An arginine on a strand of the target, an HTH hxlR-type domain-containing protein from the Bacteroidota/Chlorobiota group, stood out in the site addressed by a 116-residue nanobody. Nearby lay helical surfaces mixing hydrophobic and charged side chains, and a loop rich in proline.

The target sequence was: MKEKKEISLEKPCSVGKAMGIIKGRWSFPIIRALMQETLRFKELERAVFSINTRMLVKELKELANEGLITRKAYATVPPTVEYSLTEKGRALRPVIAEIEKWSANFL

The starting nanobody sequence was: QLQLVESGGGLVQAGGSLRLSCTASGSTGPMGWFRQGPGKEREFVAYIDSWNGNTYYADSVKGRFTISRDNAKNTLYLQMNSLKSEDTAVYYCAASPDESGESWVWGKGTRVTVSS

Predicted starting complex, target first:
């Protein structure tokens, strides 16, 4: 039997926990764009409807902090910086598919 | 405007070590080191990501060079060990002024000469 960590506080349910991590307006659109391929910043900015530079920086940093995306540099001059999904981020593919299906049916 | 100033270059014997520094006038996103040898094009040496500290190195310097960053001092370092004559070059610091990595500012460079 597992011991509970704290009796005075209720742990968030699995859905609540996930929503706490993927909480930005642009989080799923960014992840969806990166499902297709690794992208540079300006390519992401163009791929994500109505996001601006400042919000994209913020959203990418939050997604990186949660381990959903990674930023890598390539050996060019100047460096090429690209964004891609981690294994954790890629595991969201079925979730995004169901969100899209629901949206198509009801929105 | 972001400015970068390299220092630490000089003359060193093969097998020796040098530590390069690059001080930024303010906060930056990702940073890296580049070099241009005599008669060669500028080439990538090393990169450090501002978000997670991940590093990447050109194959020619792997295991010999170490990039690091002191965020409190806005300073990027390149520890160069086991230097070879092929490492002779002007070394440039580069940094993205923001977190995007889309635009880059370059320092003026610091010269490293490795003598046999």
């Amino acid at each position: 039997m597992k011991e509970k960590k704290e009796i005075s506080l209720e742990k968030p349910c699995s859905v609540g926990k996930a929503m706490g991590i993927i909480k930005g307006r642009w989080s799923f659109p960014i992840i969806r764009a990166l499902m297709q391929e690794t992208l540079r910043f300006k390519e992401l900015e163009r791929a994500v409807f109505s996001i601006n530079t400042r919000m994209l920086v913020k959203e990418l940093k939050e997604l990186a902090n949660e381990g959903l995306i990674t930023r890598k540099a390539y050996a060019t001059v100047p460096p090429t910086v690209e964004y891609s999904l981690t294994e954790k981020g890629r595991a969201l593919r079925p979730v995004i598919a169901e969100i899209e299906k629901w949206s198509a049916n009801f929105l | 405007q972001l400015q970068l100033v390299e220092s630490g270059g000089g003359l060193v014997q093969a097998g020796g070590s040098l530590r390069l520094s690059c001080t930024a006038s303010g906060s930056t996103g990702p940073m890296g080191w580049f070099r241009q040898g005599p008669g060669k094009e500028r080439e990538f040496v090393a990169y450090i990501d501002s978000w997670n500290g991940n590093t990447y190195y050109a194959d020619s310097v792997k295991g010999r060079f170490t990039i690091s960053r002191d965020n409190a001092k806005n300073t990027l370092y390149l520890q160069m060990n086991s230097l070879k004559s092929e490492d002779t070059a002007v070394y440039y610091c580069a940094a993205s002024p923001d977190e995007s990595g889309e635009s880059w500012v370059w320092g003026k460079g610091t010269r490293v000469t490795v003598s046999s």

Residues are numbered sequentially along each chain, not by an antibody scheme. All structures and binding effects described here were computed, and none was measured.

In the starting model that arginine, Arg71, formed a salt bridge with the binder's Asp49, hydrogen-bonded to its Ser50 and the backbone of its Glu99, and rested against its Pro30. Each trial applied substitutions to the best binder so far, called the working design.

The first trial introduced D49Y/W51D/S100L. Asp49 had paired with the target's Arg71, Trp51 had covered its Leu60, Lys61, Ala64, Arg71 and Tyr83, and Ser100 had met its Phe41 and Tyr83. With these substitutions, predicted affinity fell sharply. No reliable binding arrangement emerged. Removing a salt bridge and exchanging a broad aromatic ring for a small acid were both plausible causes.

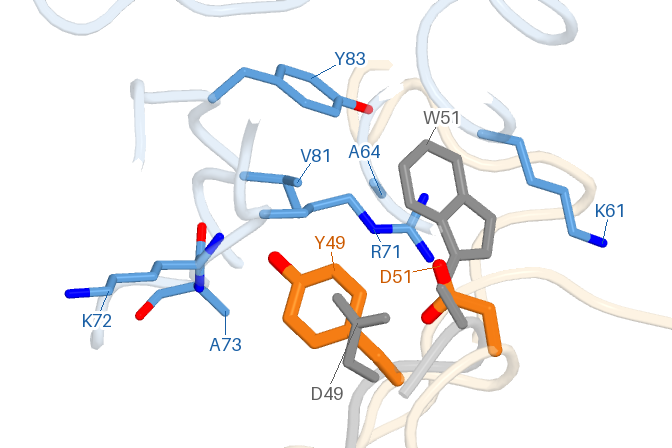
W51D and D49Y, overlaid on the earlier pose near target Lys61, Arg71 and Tyr83, with old side chains gray, new ones orange and target residues blue. Throughout, dashed lines are the polar contacts of just the one model drawn; the text follows the consensus of the predictions, so the two can differ.

In G29S/N54S/W104F, only Trp104 had held steady contacts, with the target's Pro78 and Pro79. The combination seemed to leave predicted affinity intact and was not carried forward. Phe104 lay against target Pro79 and Val81, Ser29 made a backbone hydrogen bond to target Arg71, and Ser54 stayed free. Either the smaller ring sufficed here, or gains and losses cancelled.

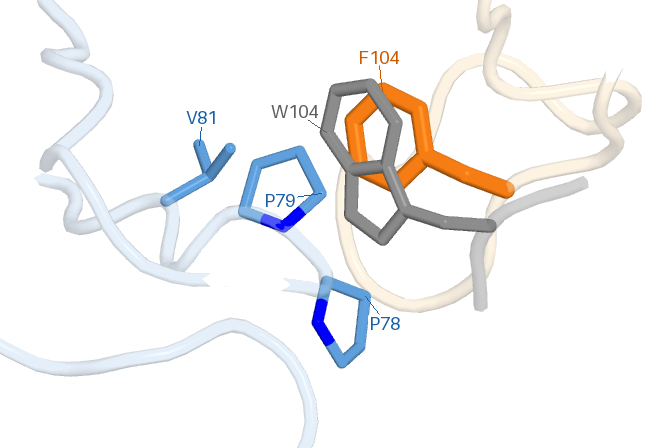
W104F beside target Pro78, Pro79 and Val81.

Next came N54S/E99Y/G101P. Asn54 had no steady partner, Glu99 had its backbone bond to target Arg71, and Gly101 had grazed target Pro79 and Val81. The resulting complex was predicted to be far looser than that of the working design, and its geometry was uncertain. Proline restricts a backbone that glycine leaves flexible and may have distorted the binder's CDR3 loop, although losing an acid near a basic surface could also have mattered.

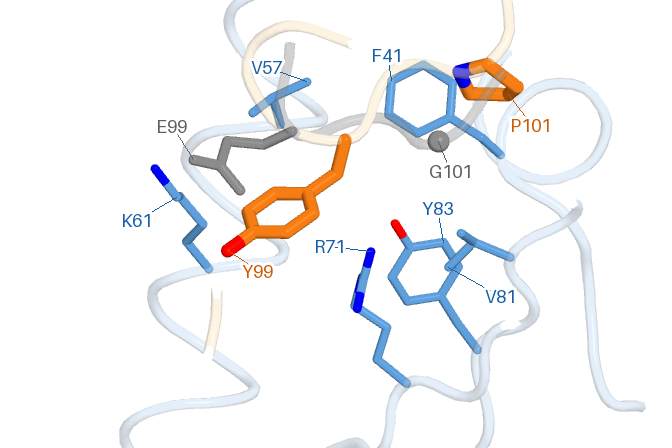
E99Y and G101P with target Phe41, Arg71, Val81 and Tyr83.

P97Y/E99D/S100N altered the same loop. Pro97 had made no lasting contact, Glu99 had bonded to target Arg71, and Ser100 had leaned on target Phe41 while making a backbone hydrogen bond to Tyr83. In predicted binding, this variant was superior, and it became the working design. Asp99 kept the backbone bond and added a salt bridge to Arg71, Asn100 preserved the serine's contacts, and Tyr97 had no steady partner. The shorter acid may have placed its charge better against the arginine, but no substitution was tested separately.

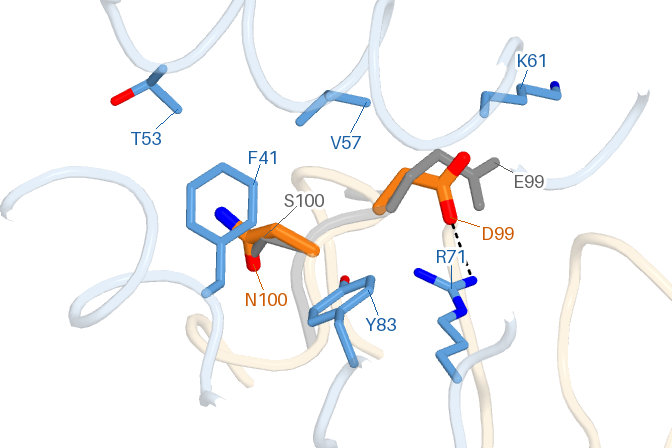
S100N and E99D with target Phe41, Lys61, Arg71 and Tyr83.

S50D/Y56W/N100L replaced a serine bonded to target Arg71, a tyrosine now resting on target Ala73, and the asparagine beside target Phe41 and Tyr83. Afterwards the binder was expected to bind much more loosely. Trp56 still met Ala73, but Asp50 made no steady contact, Leu100 kept only Phe41, and the binder's Asp99 lost its backbone bond to Arg71. The polar network around the arginine appeared to have been disturbed.

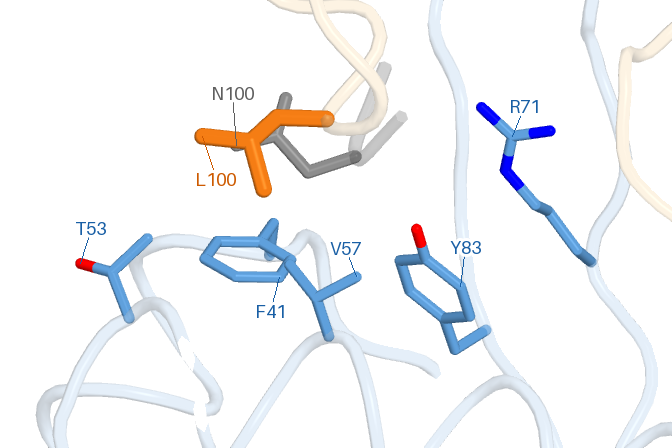
N100L with target Phe41, Arg71 and Tyr83.

The single substitution E102D shortened a glutamate that had formed a salt bridge with the target's Arg40 and lain along its Phe41 and Lys42. Compared with the working design, the variant showed a loss of computed affinity. Asp102 retained the packing but not the salt bridge, and the binder's Pro30 and Tyr56 lost their contacts. Since the charge was unchanged, glutamate's extra methylene probably allowed a better fit to this basic patch.

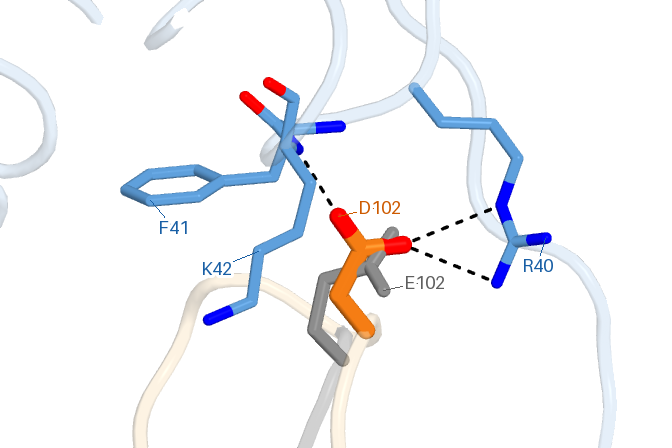
E102D beside target Arg40, Phe41 and Lys42.

N52D/N100S/E102W changed that glutamate again, along with the uninvolved Asn52 and with Asn100, the neighbour of target Phe41 and Tyr83. With these substitutions introduced, modelled affinity fell. Asp52 stayed free and Ser100 kept the asparagine's contacts. Trp102 lay against target Arg40, Phe41 and Lys42 without offering a counter-charge, and the salt bridge from binder Asp99 moved from target Arg71 to Lys61. Added bulk apparently did not compensate for the altered charge pairing.

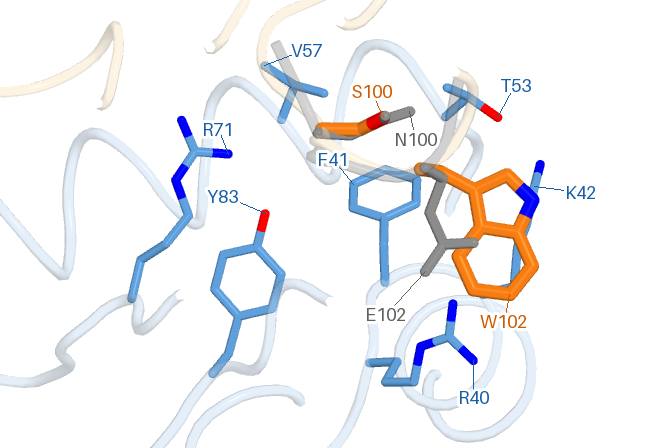
N100S and E102W with target Arg40, Phe41, Lys42 and Tyr83.

Y47Q/W51F/Y56F concerned the binder's aromatic residues. Tyr47 had contacted the target's Ala73, Pro79 and Val81, Trp51 had spanned the surface from its Leu60 to its Tyr83, and Tyr56 had touched its Ala73. The set seemed to diminish predicted affinity greatly. Gln47 bonded to the backbone of Ala73 but left Pro79 and Val81, Phe51 no longer reached Tyr83, and Phe56 shifted to target Lys72. Binder Trp104 and Trp106 also left target Pro78, suggesting poorer hydrophobic coverage overall.

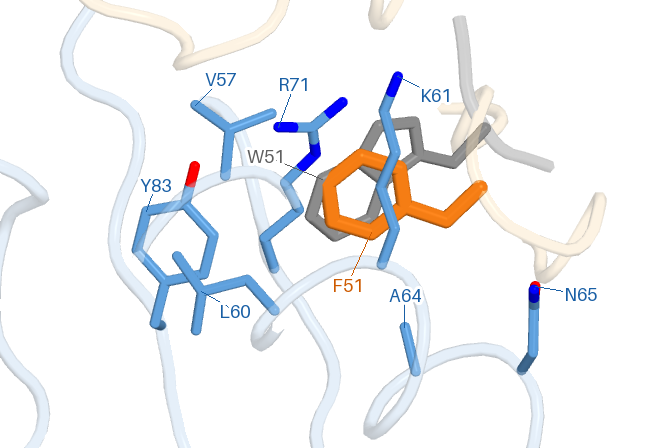
W51F among target Leu60, Lys61, Ala64, Arg71 and Tyr83.

In N100S/E102D/W104F, the original residues had engaged the target at Phe41 and Tyr83, at Arg40 through Lys42, and at Pro78 and Pro79, respectively. The complex was predicted to be much looser than with the working design. Ser100 and Phe104 retained those partners, but Asp102 did not pair with Arg40, and binder Asp99 exchanged its salt bridge to target Arg71 for one to Lys61. The loss exceeded that of E102D alone, so one or both of the other substitutions probably contributed.

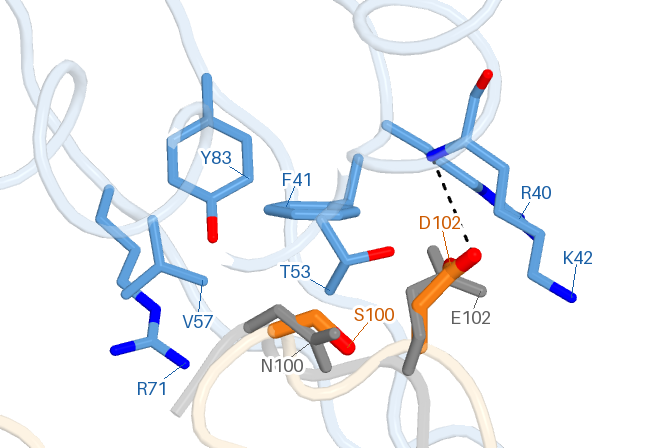
N100S and E102D with target Arg40, Phe41, Lys42 and Tyr83.

Y47N/D99N/E102H exchanged the tyrosine lying on target Ala73, Pro79 and Val81, and the acids paired with target Arg71 and Arg40. In modelled binding, this made the binder far inferior to the working design. It could not be placed on the target with confidence. Removing negative charges opposite the arginines was a reasonable explanation, though inseparable from the loss of the ring.

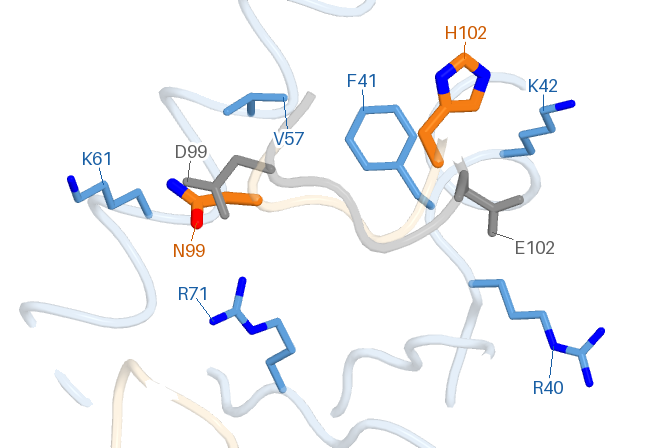
D99N and E102H with target Arg40, Lys42, Lys61 and Arg71.

N100L was then tried alone, replacing the asparagine that touched target Phe41 and made a backbone bond to Tyr83. After this substitution, the binder was predicted to bind more loosely. Leu100 kept both interactions, while binder Pro30 left target Arg71 and binder Asp99 gained a salt bridge to target Lys61. These contacts did not clearly explain the result, although a small polar residue may suit the position better.

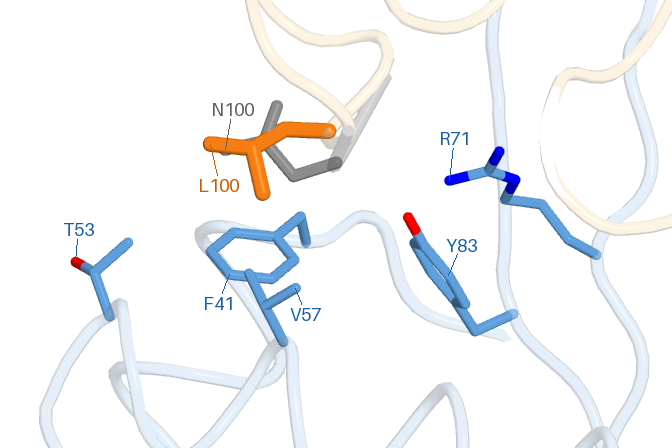
N100L near target Phe41, Thr53, Val57 and Tyr83.

P30N replaced the proline in the binder's CDR1 loop that rested against target Arg71. Relative to the working design, the variant showed a large loss of predicted affinity. Asn30 only brushed target Arg71 and Val81. The arginine lost its hydrogen bond with binder Ser50 and its salt bridge with binder Asp99, and binder Asn100 lost its bond to target Tyr83. Such scattered effects suggested that proline's rigidity helped organize the neighbouring loops.

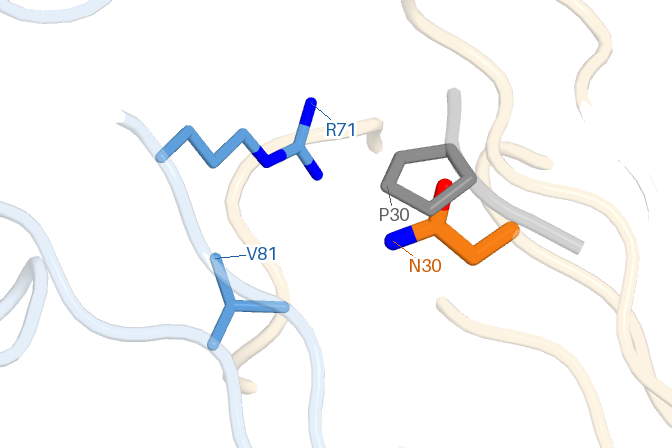
P30N beside target Arg71 and Val81.

D98Q changed a CDR3 aspartate that had made only glancing contact with target Val57. With glutamine introduced, computed affinity rose, and the variant became the working design. Gln98 merely skimmed target Thr53 and Val57, so the contacts offered little explanation. A neutral amide may have been easier than a carboxylate to accommodate beside the valine.

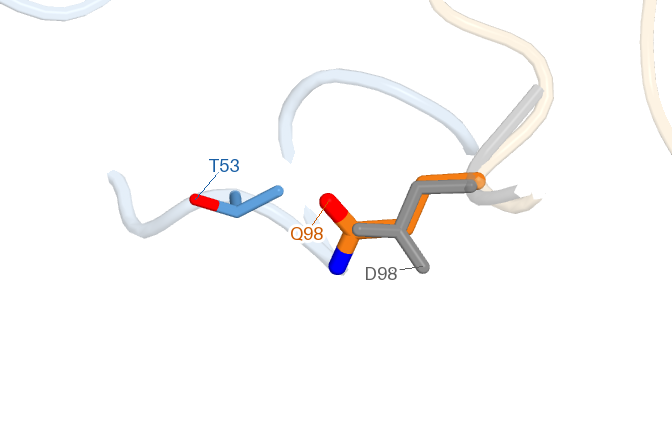
D98Q beside target Thr53.

N54S/E102D/S103Y combined substitutions at Asn54 and Ser103, neither steadily in contact, with shortening of the glutamate facing target Arg40, Phe41 and Lys42. Together they seemed to diminish predicted affinity. Ser54 and Tyr103 found no partners, whereas Asp102 this time kept the Arg40 salt bridge and added hydrogen bonds to the backbone of Phe41 and Lys42. The contacts did not account for the decline, but it agreed with the earlier preference for glutamate.

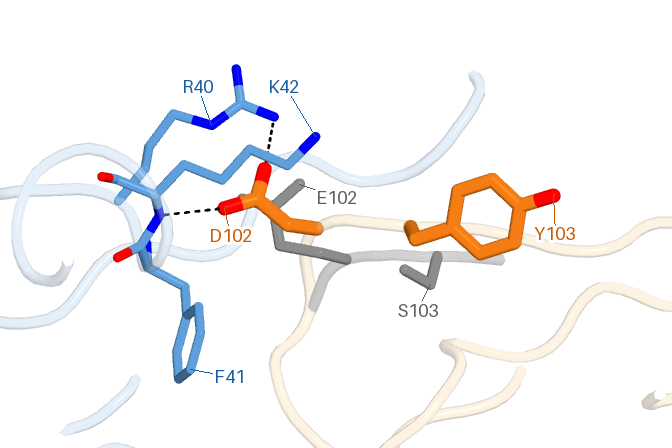
E102D and S103Y with target Arg40, Phe41 and Lys42.

G29S/M31N/S103Y involved only residues that had lacked steady contact with the target. The complex was predicted to be tighter than with the working design, and all three substitutions were carried forward. Tyr103 now lay against target Phe41 and hydrogen-bonded to Glu45, a pairing suited to an aromatic ring bearing a hydroxyl. Binder Tyr47 gained a hydrogen bond to target Arg71 as binder Pro30 and Ser50 released it, and binder Tyr56 bonded to the backbone of target Ala73. Ser29 and Asn31 made no steady contacts but may have reshaped the loops, so the gain could not be assigned to the tyrosine alone.

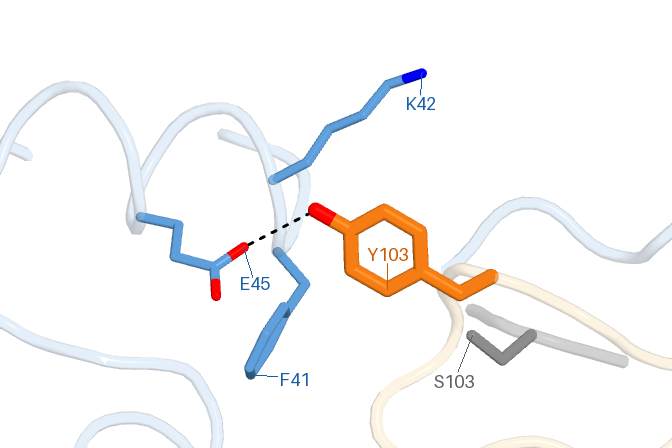
S103Y with target Phe41, Lys42 and Glu45.

D49Q/W51V/N100F replaced an acid paired with target Arg71, the tryptophan covering target Leu60, Lys61, Arg71 and Tyr83, and the asparagine beside target Phe41. In predicted binding, the variant was far inferior to the working design, and no dependable pose was found. As in the first trial, the likely reasons were a lost charge, a much smaller side chain at position 51 and hydrophobic bulk at position 100, in unknown proportions.

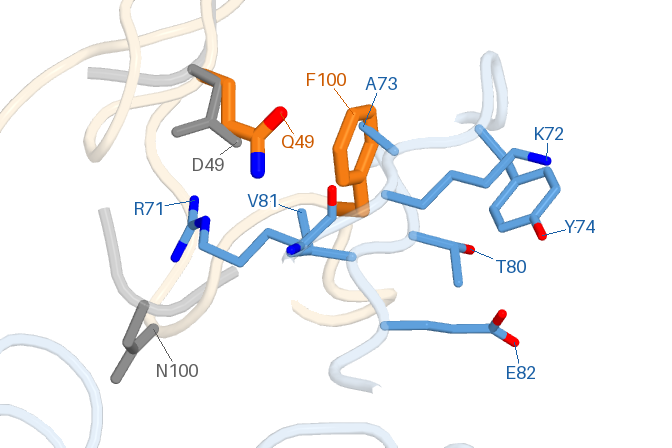
N100F and D49Q, overlaid on the earlier pose near target Arg71, Ala73 and Val81.

Before G101P/E102D/W104F, Gly101 had grazed target Pro79 and Val81, Glu102 had paired with both target Arg40 and Lys42, and Trp104 had covered target Pro78 and Pro79 while bonding to the latter's backbone. Afterwards the binder was expected to bind far more loosely. Pro101 pressed against target Phe41 and Val81, Asp102 lost its packing and the Lys42 salt bridge, and Phe104 kept its packing without the hydrogen bond. A stiffer loop with smaller side chains at positions 102 and 104 probably matched this surface less well.

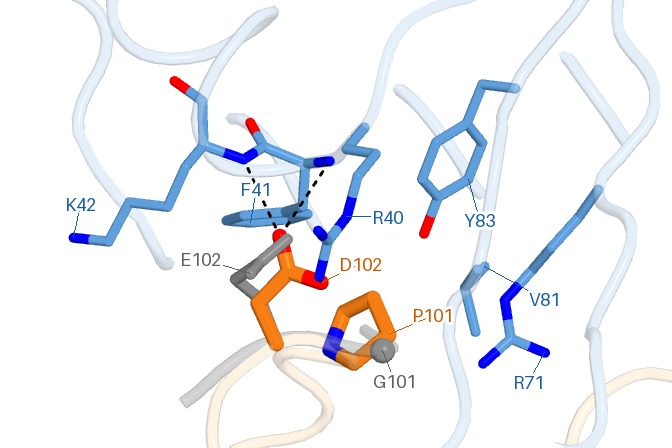
E102D and G101P with target Arg40, Phe41, Lys42 and Val81.

W51F/Y56N/N100H altered the tryptophan lying between target Leu60 and Tyr83, the tyrosine bonded to target Ala73, and the asparagine at target Phe41 and Tyr83. In comparison with the working design, the variant showed a large loss of computed affinity. Its placement was too uncertain for contacts to be read. Reduced aromatic surface at positions 51 and 56, or crowding by histidine, could have been responsible.

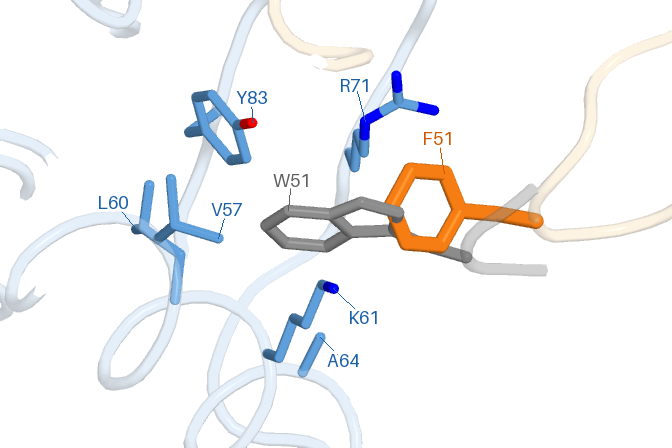
W51F with target Val57, Leu60, Lys61, Arg71 and Tyr83.

The best design overall carried G29S/M31N/P97Y/D98Q/E99D/S100N/S103Y. It was predicted to bind far better than the starting nanobody, through a confidently modelled interface.

Its sequence was: QLQLVESGGGLVQAGGSLRLSCTASGSTSPNGWFRQGPGKEREFVAYIDSWNGNTYYADSVKGRFTISRDNAKNTLYLQMNSLKSEDTAVYYCAASYQDNGEYWVWGKGTRVTVSS

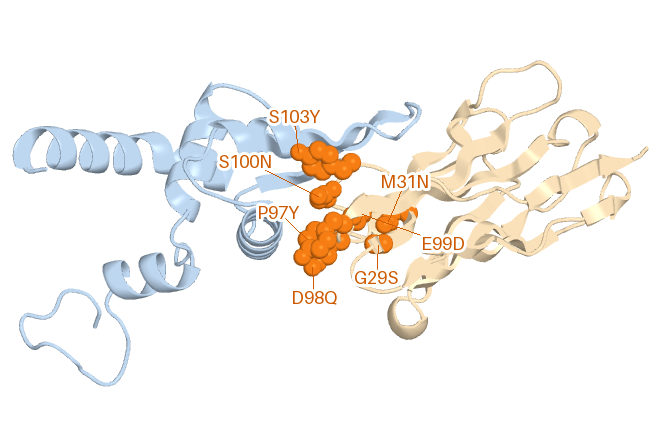
The final complex, with the target pale blue, the binder pale orange and side chains that differ from the start as orange spheres.

The predictions favored acids of particular lengths opposite the target's basic residues: binder Asp49 and Asp99 at target Arg71, and binder Glu102 at target Arg40 and Lys42. Around them they favored broad aromatic coverage. The binder's Trp51 spanned target Leu60, Lys61, Arg71 and Tyr83, its Tyr47 and Tyr56 met the strand at target Ala73, and its Phe34, Trp104 and Trp106 covered the loop from target Val77 to Pro79. Along the helices, the final binder's Tyr103 engaged target Phe41 and Glu45, its Tyr97 reached target Arg54 and Val57, and its neutral Gln98 hydrogen-bonded to target Lys61.

The models also preferred proline at binder position 30 and a small polar residue at 100, and single substitutions argued directly against P30N, N100L and E102D. On the weaker evidence of combined substitutions, they favored keeping glycine at 101 and tyrosine at 47 and 56, and avoiding both a smaller side chain at 51 and the removal of the acids facing the target's arginines.